# Shaping a nanobody against a Xanthomonas protein

The target is a co-chaperone DjlA N-terminal domain-containing protein from Xanthomonas, possibly a single domain of it. Its binding site is mostly helical and mixes nonpolar patches with acidic and other polar side chains.

Target sequence: MESLCRSLIAAFVFLELSGDDVVDPDSAISAAEGIAAELQGASLEERTAFVRVCEQEAATSRDQRFAHFVAGLPYSTGLIDDEAKQFIQADVAS

Starting nanobody (VHH): QVQLQESGGGLVQPGGSLRLSCSASGSGFKFVLMGWYRQALGKQRELVANILITGFTGYIDSVKGRFTISRDNAKNMVYLQMNSLKPEDTAVYFCNASQYGLFRGSGAYDYWGQGTQVTVSS

All structures and binding changes here are computed predictions, not experimental observations. The binder meets the site through its loops CDR1, CDR2 and CDR3 and part of its framework. Each step makes replacements in the parent sequence, the best binder so far, and is compared with it. Only an improvement changes the parent sequence.

## Step 1

What does F29L+K30L+N50V do?

Predicted affinity decreases sharply. In CDR1, F29 rests against target I88 and K30 grazes target A84, while N50 in CDR2 lies near target A59. The variant cannot be placed reliably on the target, so the cause is unclear.

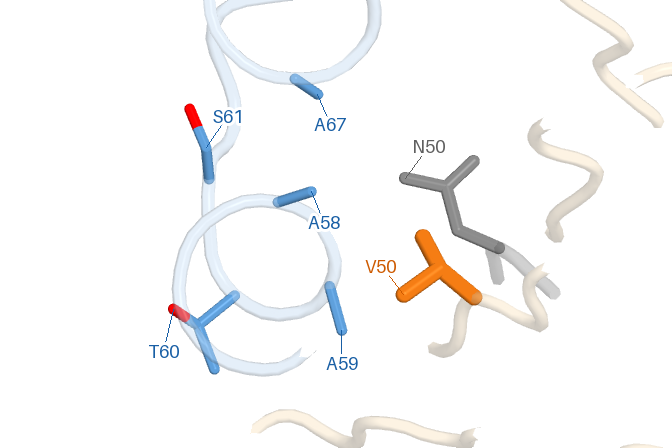
N50V near target A59 and S61, with the old side chain gray, the new one orange and target residues blue. These views use one predicted model apiece and draw its polar contacts as dashes; the text follows the consensus of the predictions, so the two can differ.

## Step 2

How does L52K+F56Q+F103R fare?

It is expected to be a much weaker binder, with an uncertain pose. L52 and F56 in CDR2 lean on target A59, and F103 in CDR3 nestles among target F12, A32 and F69. Charged or polar groups probably suit these nonpolar contacts poorly.

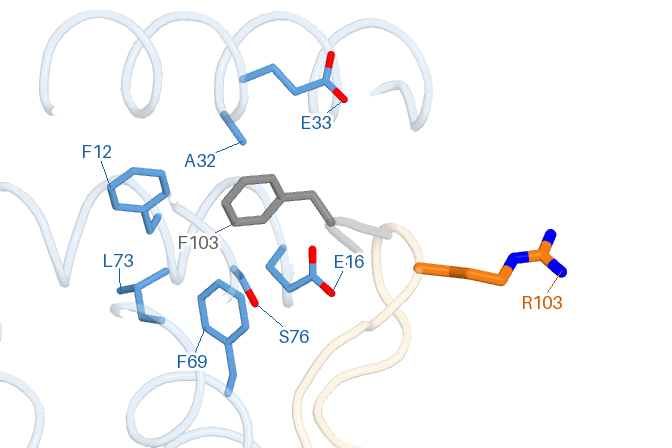
F103R, overlaid on the parent's pose, near target F12, A32 and F69.

## Step 3

What follows from G28F+N50Y+R104L?

Predicted affinity falls steeply, and no dependable pose emerges. In the parent sequence, G28 makes a backbone hydrogen bond with target Q89. R104 in CDR3 forms a salt bridge with target D20 and hydrogen-bonds to the target backbone at L15, E16 and S18. Leucine's side chain can do neither, though the added rings may also hurt.

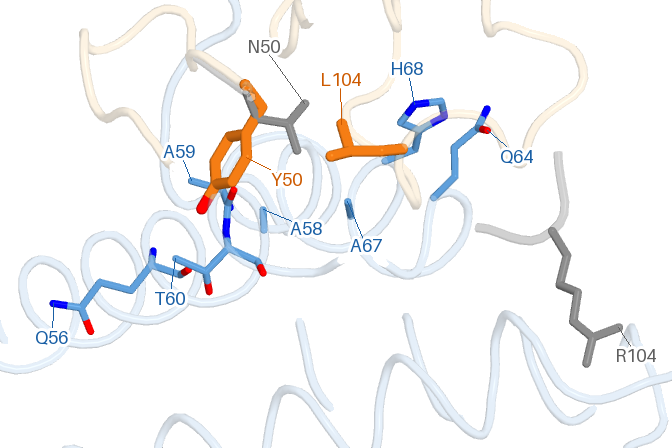
R104L+N50Y, overlaid on the parent's pose, with target A59, Q64 and H68.

## Step 4

What is the effect of L102F?

Predicted affinity is essentially unchanged, so leucine stays. Either side chain at this CDR3 position only brushes target E16, which suggests the ring has little to grip.

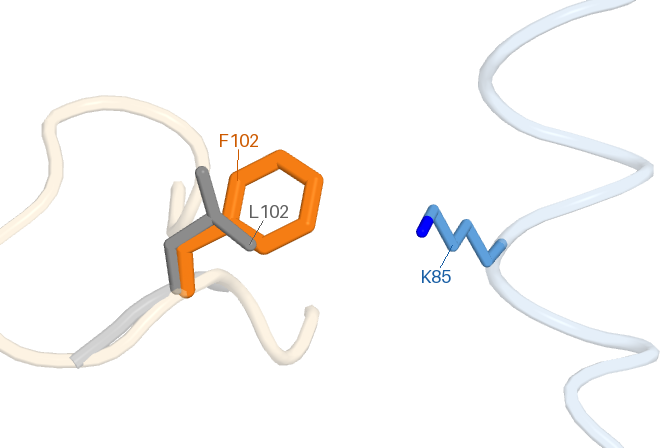
L102F with target K85.

## Step 5

What happens with G58S?

A far weaker binder is expected, with no trustworthy placement. G58 in CDR2 only skims target A59, which does not explain the loss. Glycine may allow a close approach or backbone shape that serine hinders.

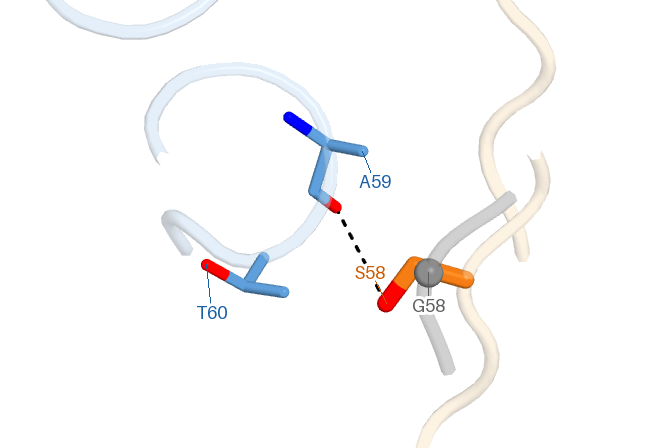
G58S beside target A59 and T60.

## Step 6

How does V32N+N50F+T54E compare?

Predicted affinity decreases greatly, and the pose is unresolved. V32 in CDR1 sits against target A71 and Y75, while T54 in CDR2 hydrogen-bonds to target E55. Asparagine may suit the nonpolar patch poorly, and glutamate may repel target E55, but neither effect is isolated.

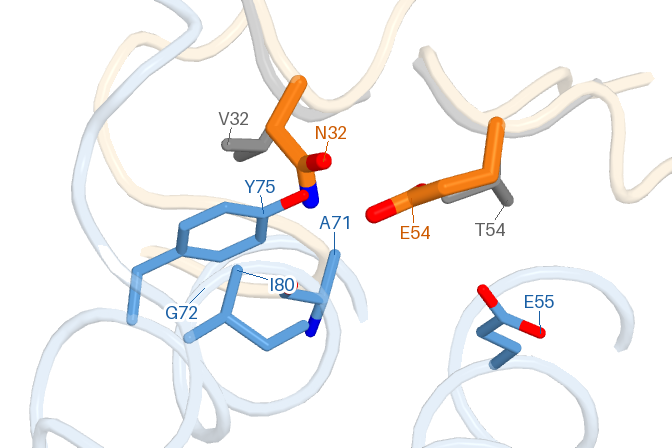
T54E+V32N, overlaid on the parent's pose, near target E55, A71 and Y75.

## Step 7

What comes of G58L+N96Y+D110G?

The variant is expected to be a much weaker binder and has no reliable pose. In CDR3 of the parent sequence, N96 hydrogen-bonds to target H68 and D110 to target Q64. Those bonds may matter, although step 5 suggests that losing G58 could be enough.

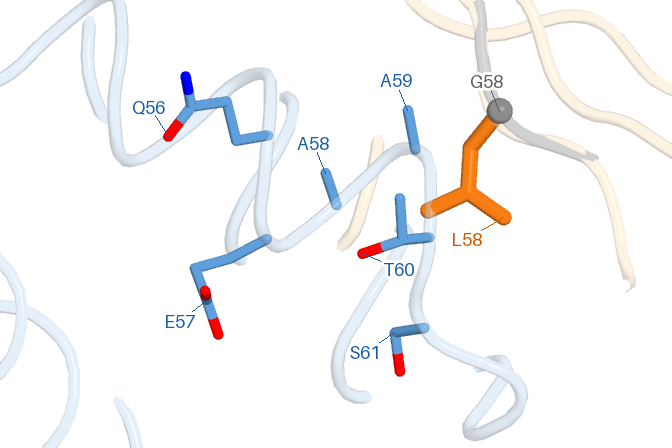
G58L, overlaid on the parent's pose, near target A59, T60 and S61.

## Step 8

What does F56W do?

Predicted affinity drops sharply. The binder's F56 lies against target Q56 and A59, where tryptophan's larger ring system may not fit. The variant's placement is too uncertain to confirm this.

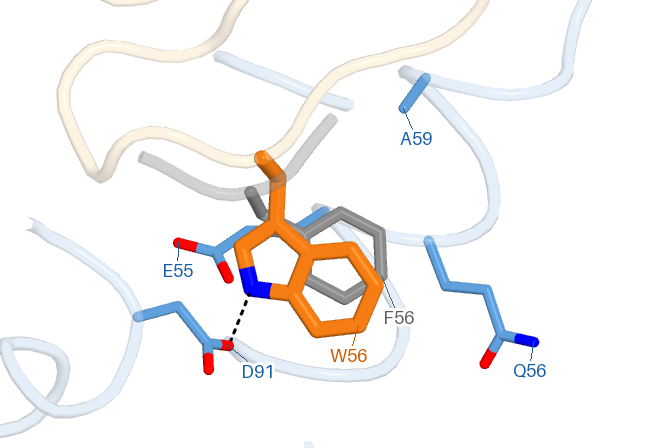
F56W near target E55, Q56 and A59.

## Step 9

How does K30P+L52I+D110S fare?

It is expected to be a stronger binder and becomes the parent sequence. P30 grazes target Q89 instead of A84. I52 keeps leucine's contacts with target E55 and A59 but leaves A71. S110, like aspartate, hydrogen-bonds to target Q64 and rests on H68.

Elsewhere, hydrogen bonds appear from N50 to the backbone of target A59 and from Y100 to target K85. The loops may settle better, but no single replacement can be credited.

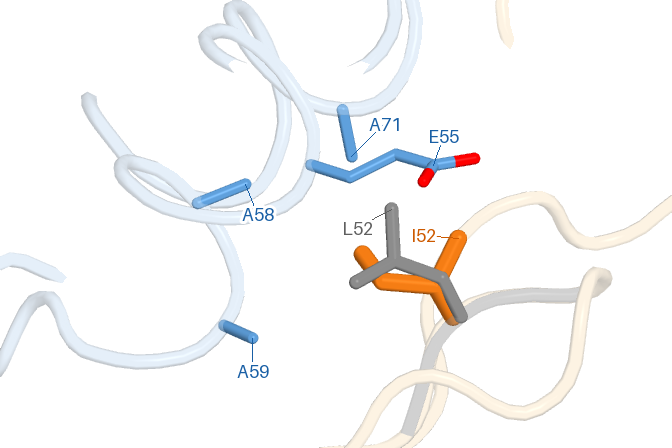
L52I among target E55, A59 and A71.

## Step 10

What follows from I53L+N96Y+Y100F?

Predicted affinity decreases. Binder positions 53 and 96 make only light contact before and after. In CDR3, F100 stays against target G72 and Y75 and adds A84 and I88, but lacks tyrosine's hydroxyl and loses the hydrogen bond to target K85. That loss may contribute.

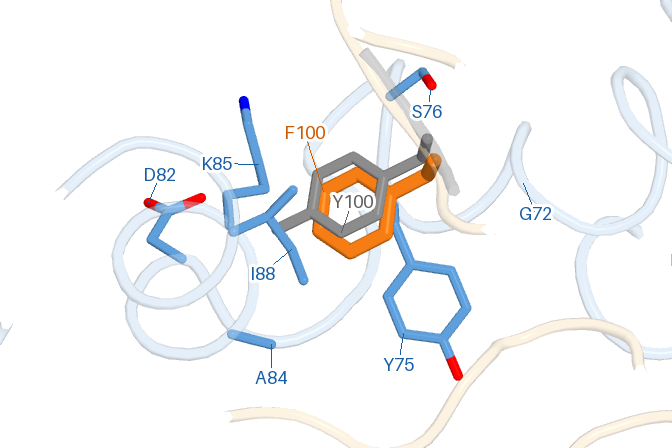
Y100F near target G72, Y75 and K85.

## Step 11

What happens with G28K+F56I+S98V?

A much weaker binder is expected, and its pose is in doubt. G28 has no stable contact in the parent sequence, F56 meets target Q56 and A59, and S98 in CDR3 hydrogen-bonds to target H68. Valine lacks serine's hydroxyl, one possible cause among several.

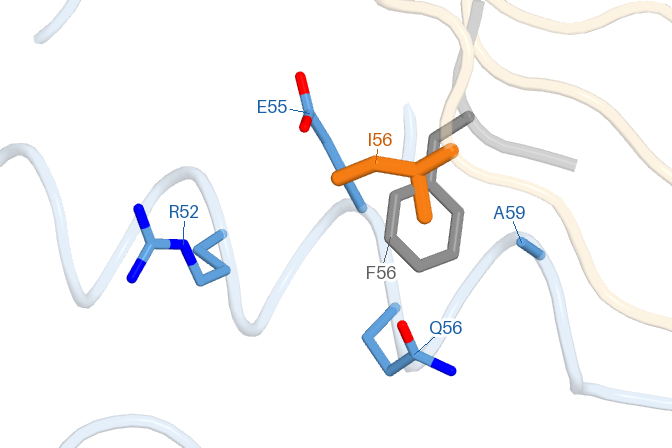
F56I near target E55, Q56 and A59.

## Step 12

How does F56H+F103W+R104T compare?

Predicted affinity decreases steeply, with no convincing pose. Histidine makes the contact with target A59 more polar, tryptophan may overfill the pocket around target F12, F69 and L73, and threonine cannot replace the salt bridge to target D20. Any of these could contribute.

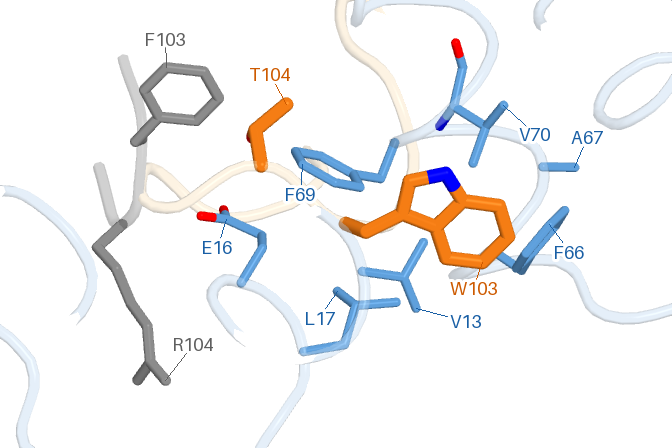
F103W+R104T, overlaid on the parent's pose, near target E16 and F69.

## Step 13

What is the effect of T54N?

The variant is expected to be a far weaker binder and cannot be positioned with confidence. T54 hydrogen-bonds to target E55 and touches target I88. Asparagine can also donate hydrogen bonds, so threonine's particular reach and branched shape probably matter.

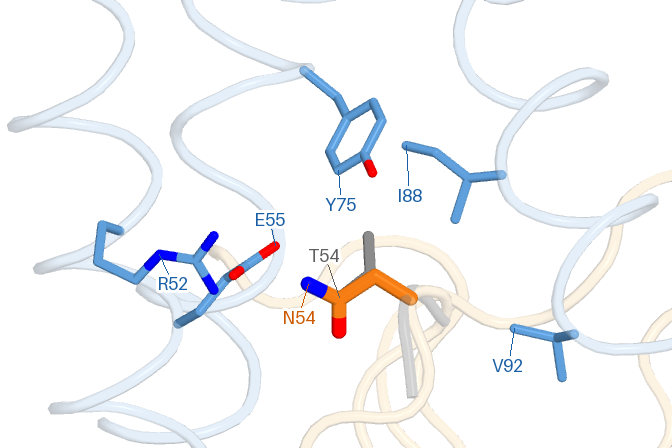
T54N, overlaid on the parent's pose, near target E55 and I88.

## Step 14

What comes of T54P+N96G+Y100L?

Predicted affinity falls greatly, leaving the pose uncertain. The replacements remove the groups that hydrogen-bond to target E55 and K85, along with a side chain that brushes target Q64. Given step 13, losing T54 might suffice.

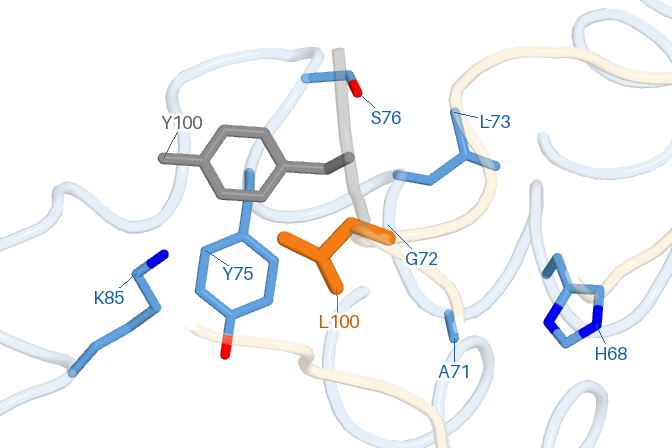
Y100L, overlaid on the parent's pose, near target G72, Y75 and K85.

## Step 15

What does F56V do?

Predicted affinity increases, and V56 joins the parent sequence. Valine sits against target E55, whereas phenylalanine lies on target Q56 and A59. A compact side chain seems to suit this spot, consistent with the loss from tryptophan. The similar isoleucine appears only with other replacements, so its own effect is unknown.

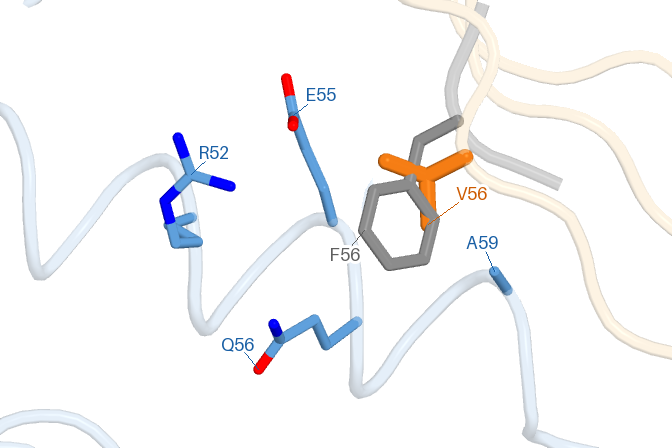
F56V near target E55, Q56 and A59.

## Step 16

How does F29M fare?

Predicted affinity stays about level, and F29 is retained. Phenylalanine now only grazes target K85, and methionine finds no lasting partner, suggesting a peripheral position. A new contact between binder Y109 and target H68 brings no evident net gain.

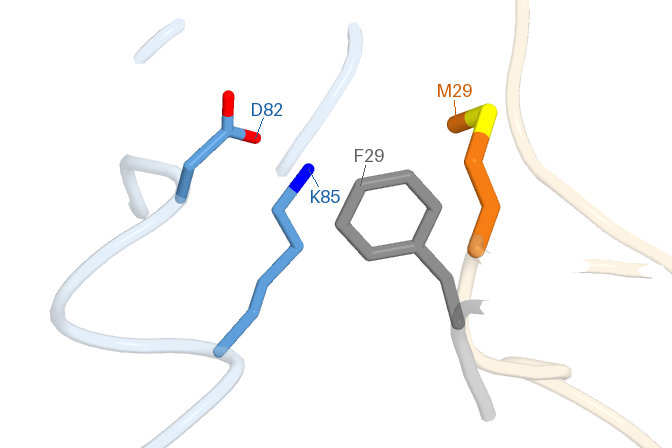
F29M near target D82 and K85.

## Step 17

What happens with T54G?

A much weaker binder is expected. Threonine's hydrogen bond and snug fit with target E55 give way to a faint touch, and binder R104 loses its packing against target E16. Threonine appears to anchor CDR2 and may help seat the wider interface.

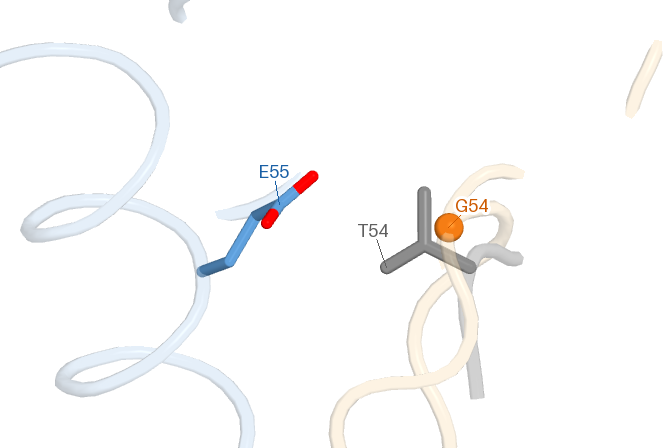
T54G beside target E55.

## Step 18

What follows from L33Q+N50H+S98I?

Predicted affinity decreases sharply, without a dependable pose. In the parent sequence, L33 in CDR1 covers target A67 and A71, N50 hydrogen-bonds to the backbone of target S61, and S98 abuts target H68. Polarity against the alanines or extra bulk at the other positions could be responsible.

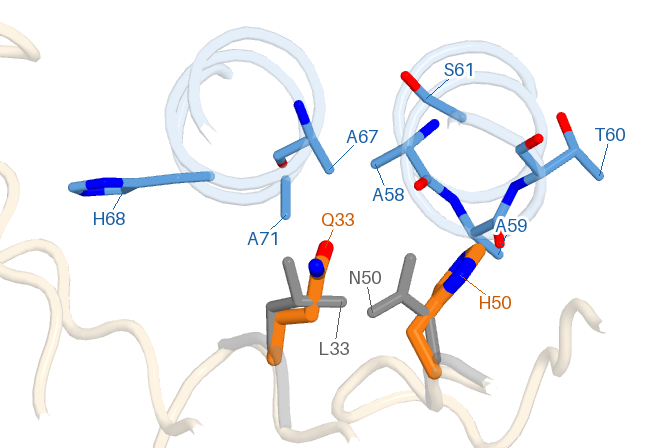
N50H+L33Q, overlaid on the parent's pose, near target S61, A67 and A71.

## Step 19

How does F29G+S98V+Y109D compare?

It is expected to be a far weaker binder. V98 still meets target H68, but G29 and D109 lose light contacts with target K85 and H68, respectively. Binder L33 gains contact with target H68, while S110 loses its hydrogen bond to target Q64. These modest shifts do not clearly explain so large a drop.

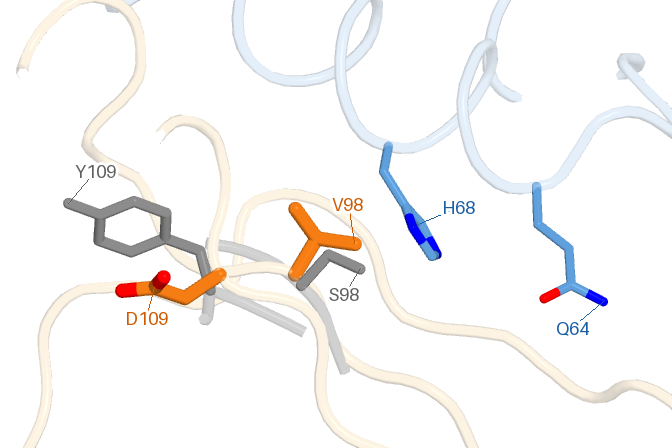
S98V+Y109D near target Q64 and H68.

## What this target wants

The best design carries K30P+L52I+F56V+D110S, from steps 9 and 15. It is expected to be a much stronger binder than the start, with moderate confidence in its modelled interface.

Final sequence: QVQLQESGGGLVQPGGSLRLSCSASGSGFPFVLMGWYRQALGKQRELVANIIITGVTGYIDSVKGRFTISRDNAKNMVYLQMNSLKPEDTAVYFCNASQYGLFRGSGAYSYWGQGTQVTVSS

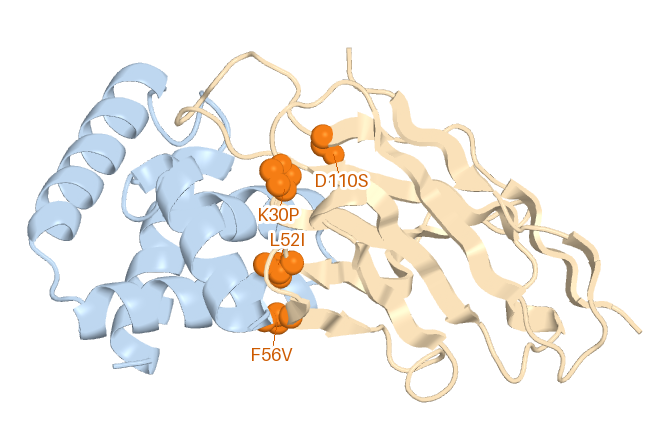
The final complex, with the target pale blue, the binder pale orange and side chains that differ from the start as orange spheres.

In CDR2, the predictions favor threonine at 54 to hydrogen-bond with target E55, compact valine at 56 and glycine at 58. Single replacements support each preference. Nearby, N50 and I52 rest on target A59.

In CDR3, they favor phenylalanine at 103 in the pocket by target F12 and F69, arginine at 104 facing target D20, tyrosine at 100 against target Y75, and small polar serines at 98 and 110 by target H68 and Q64. In CDR1, nonpolar V32 and L33 cover the patch around target A71. These preferences rest on contacts and combined replacements, so they are less certain.

The predictions argue against replacing T54, adding a side chain at 58 or placing tryptophan at 56, and more tentatively against disturbing N50, F103 or R104. Binder positions 29 and 102 tolerate the nonpolar replacements tried alone, without gain.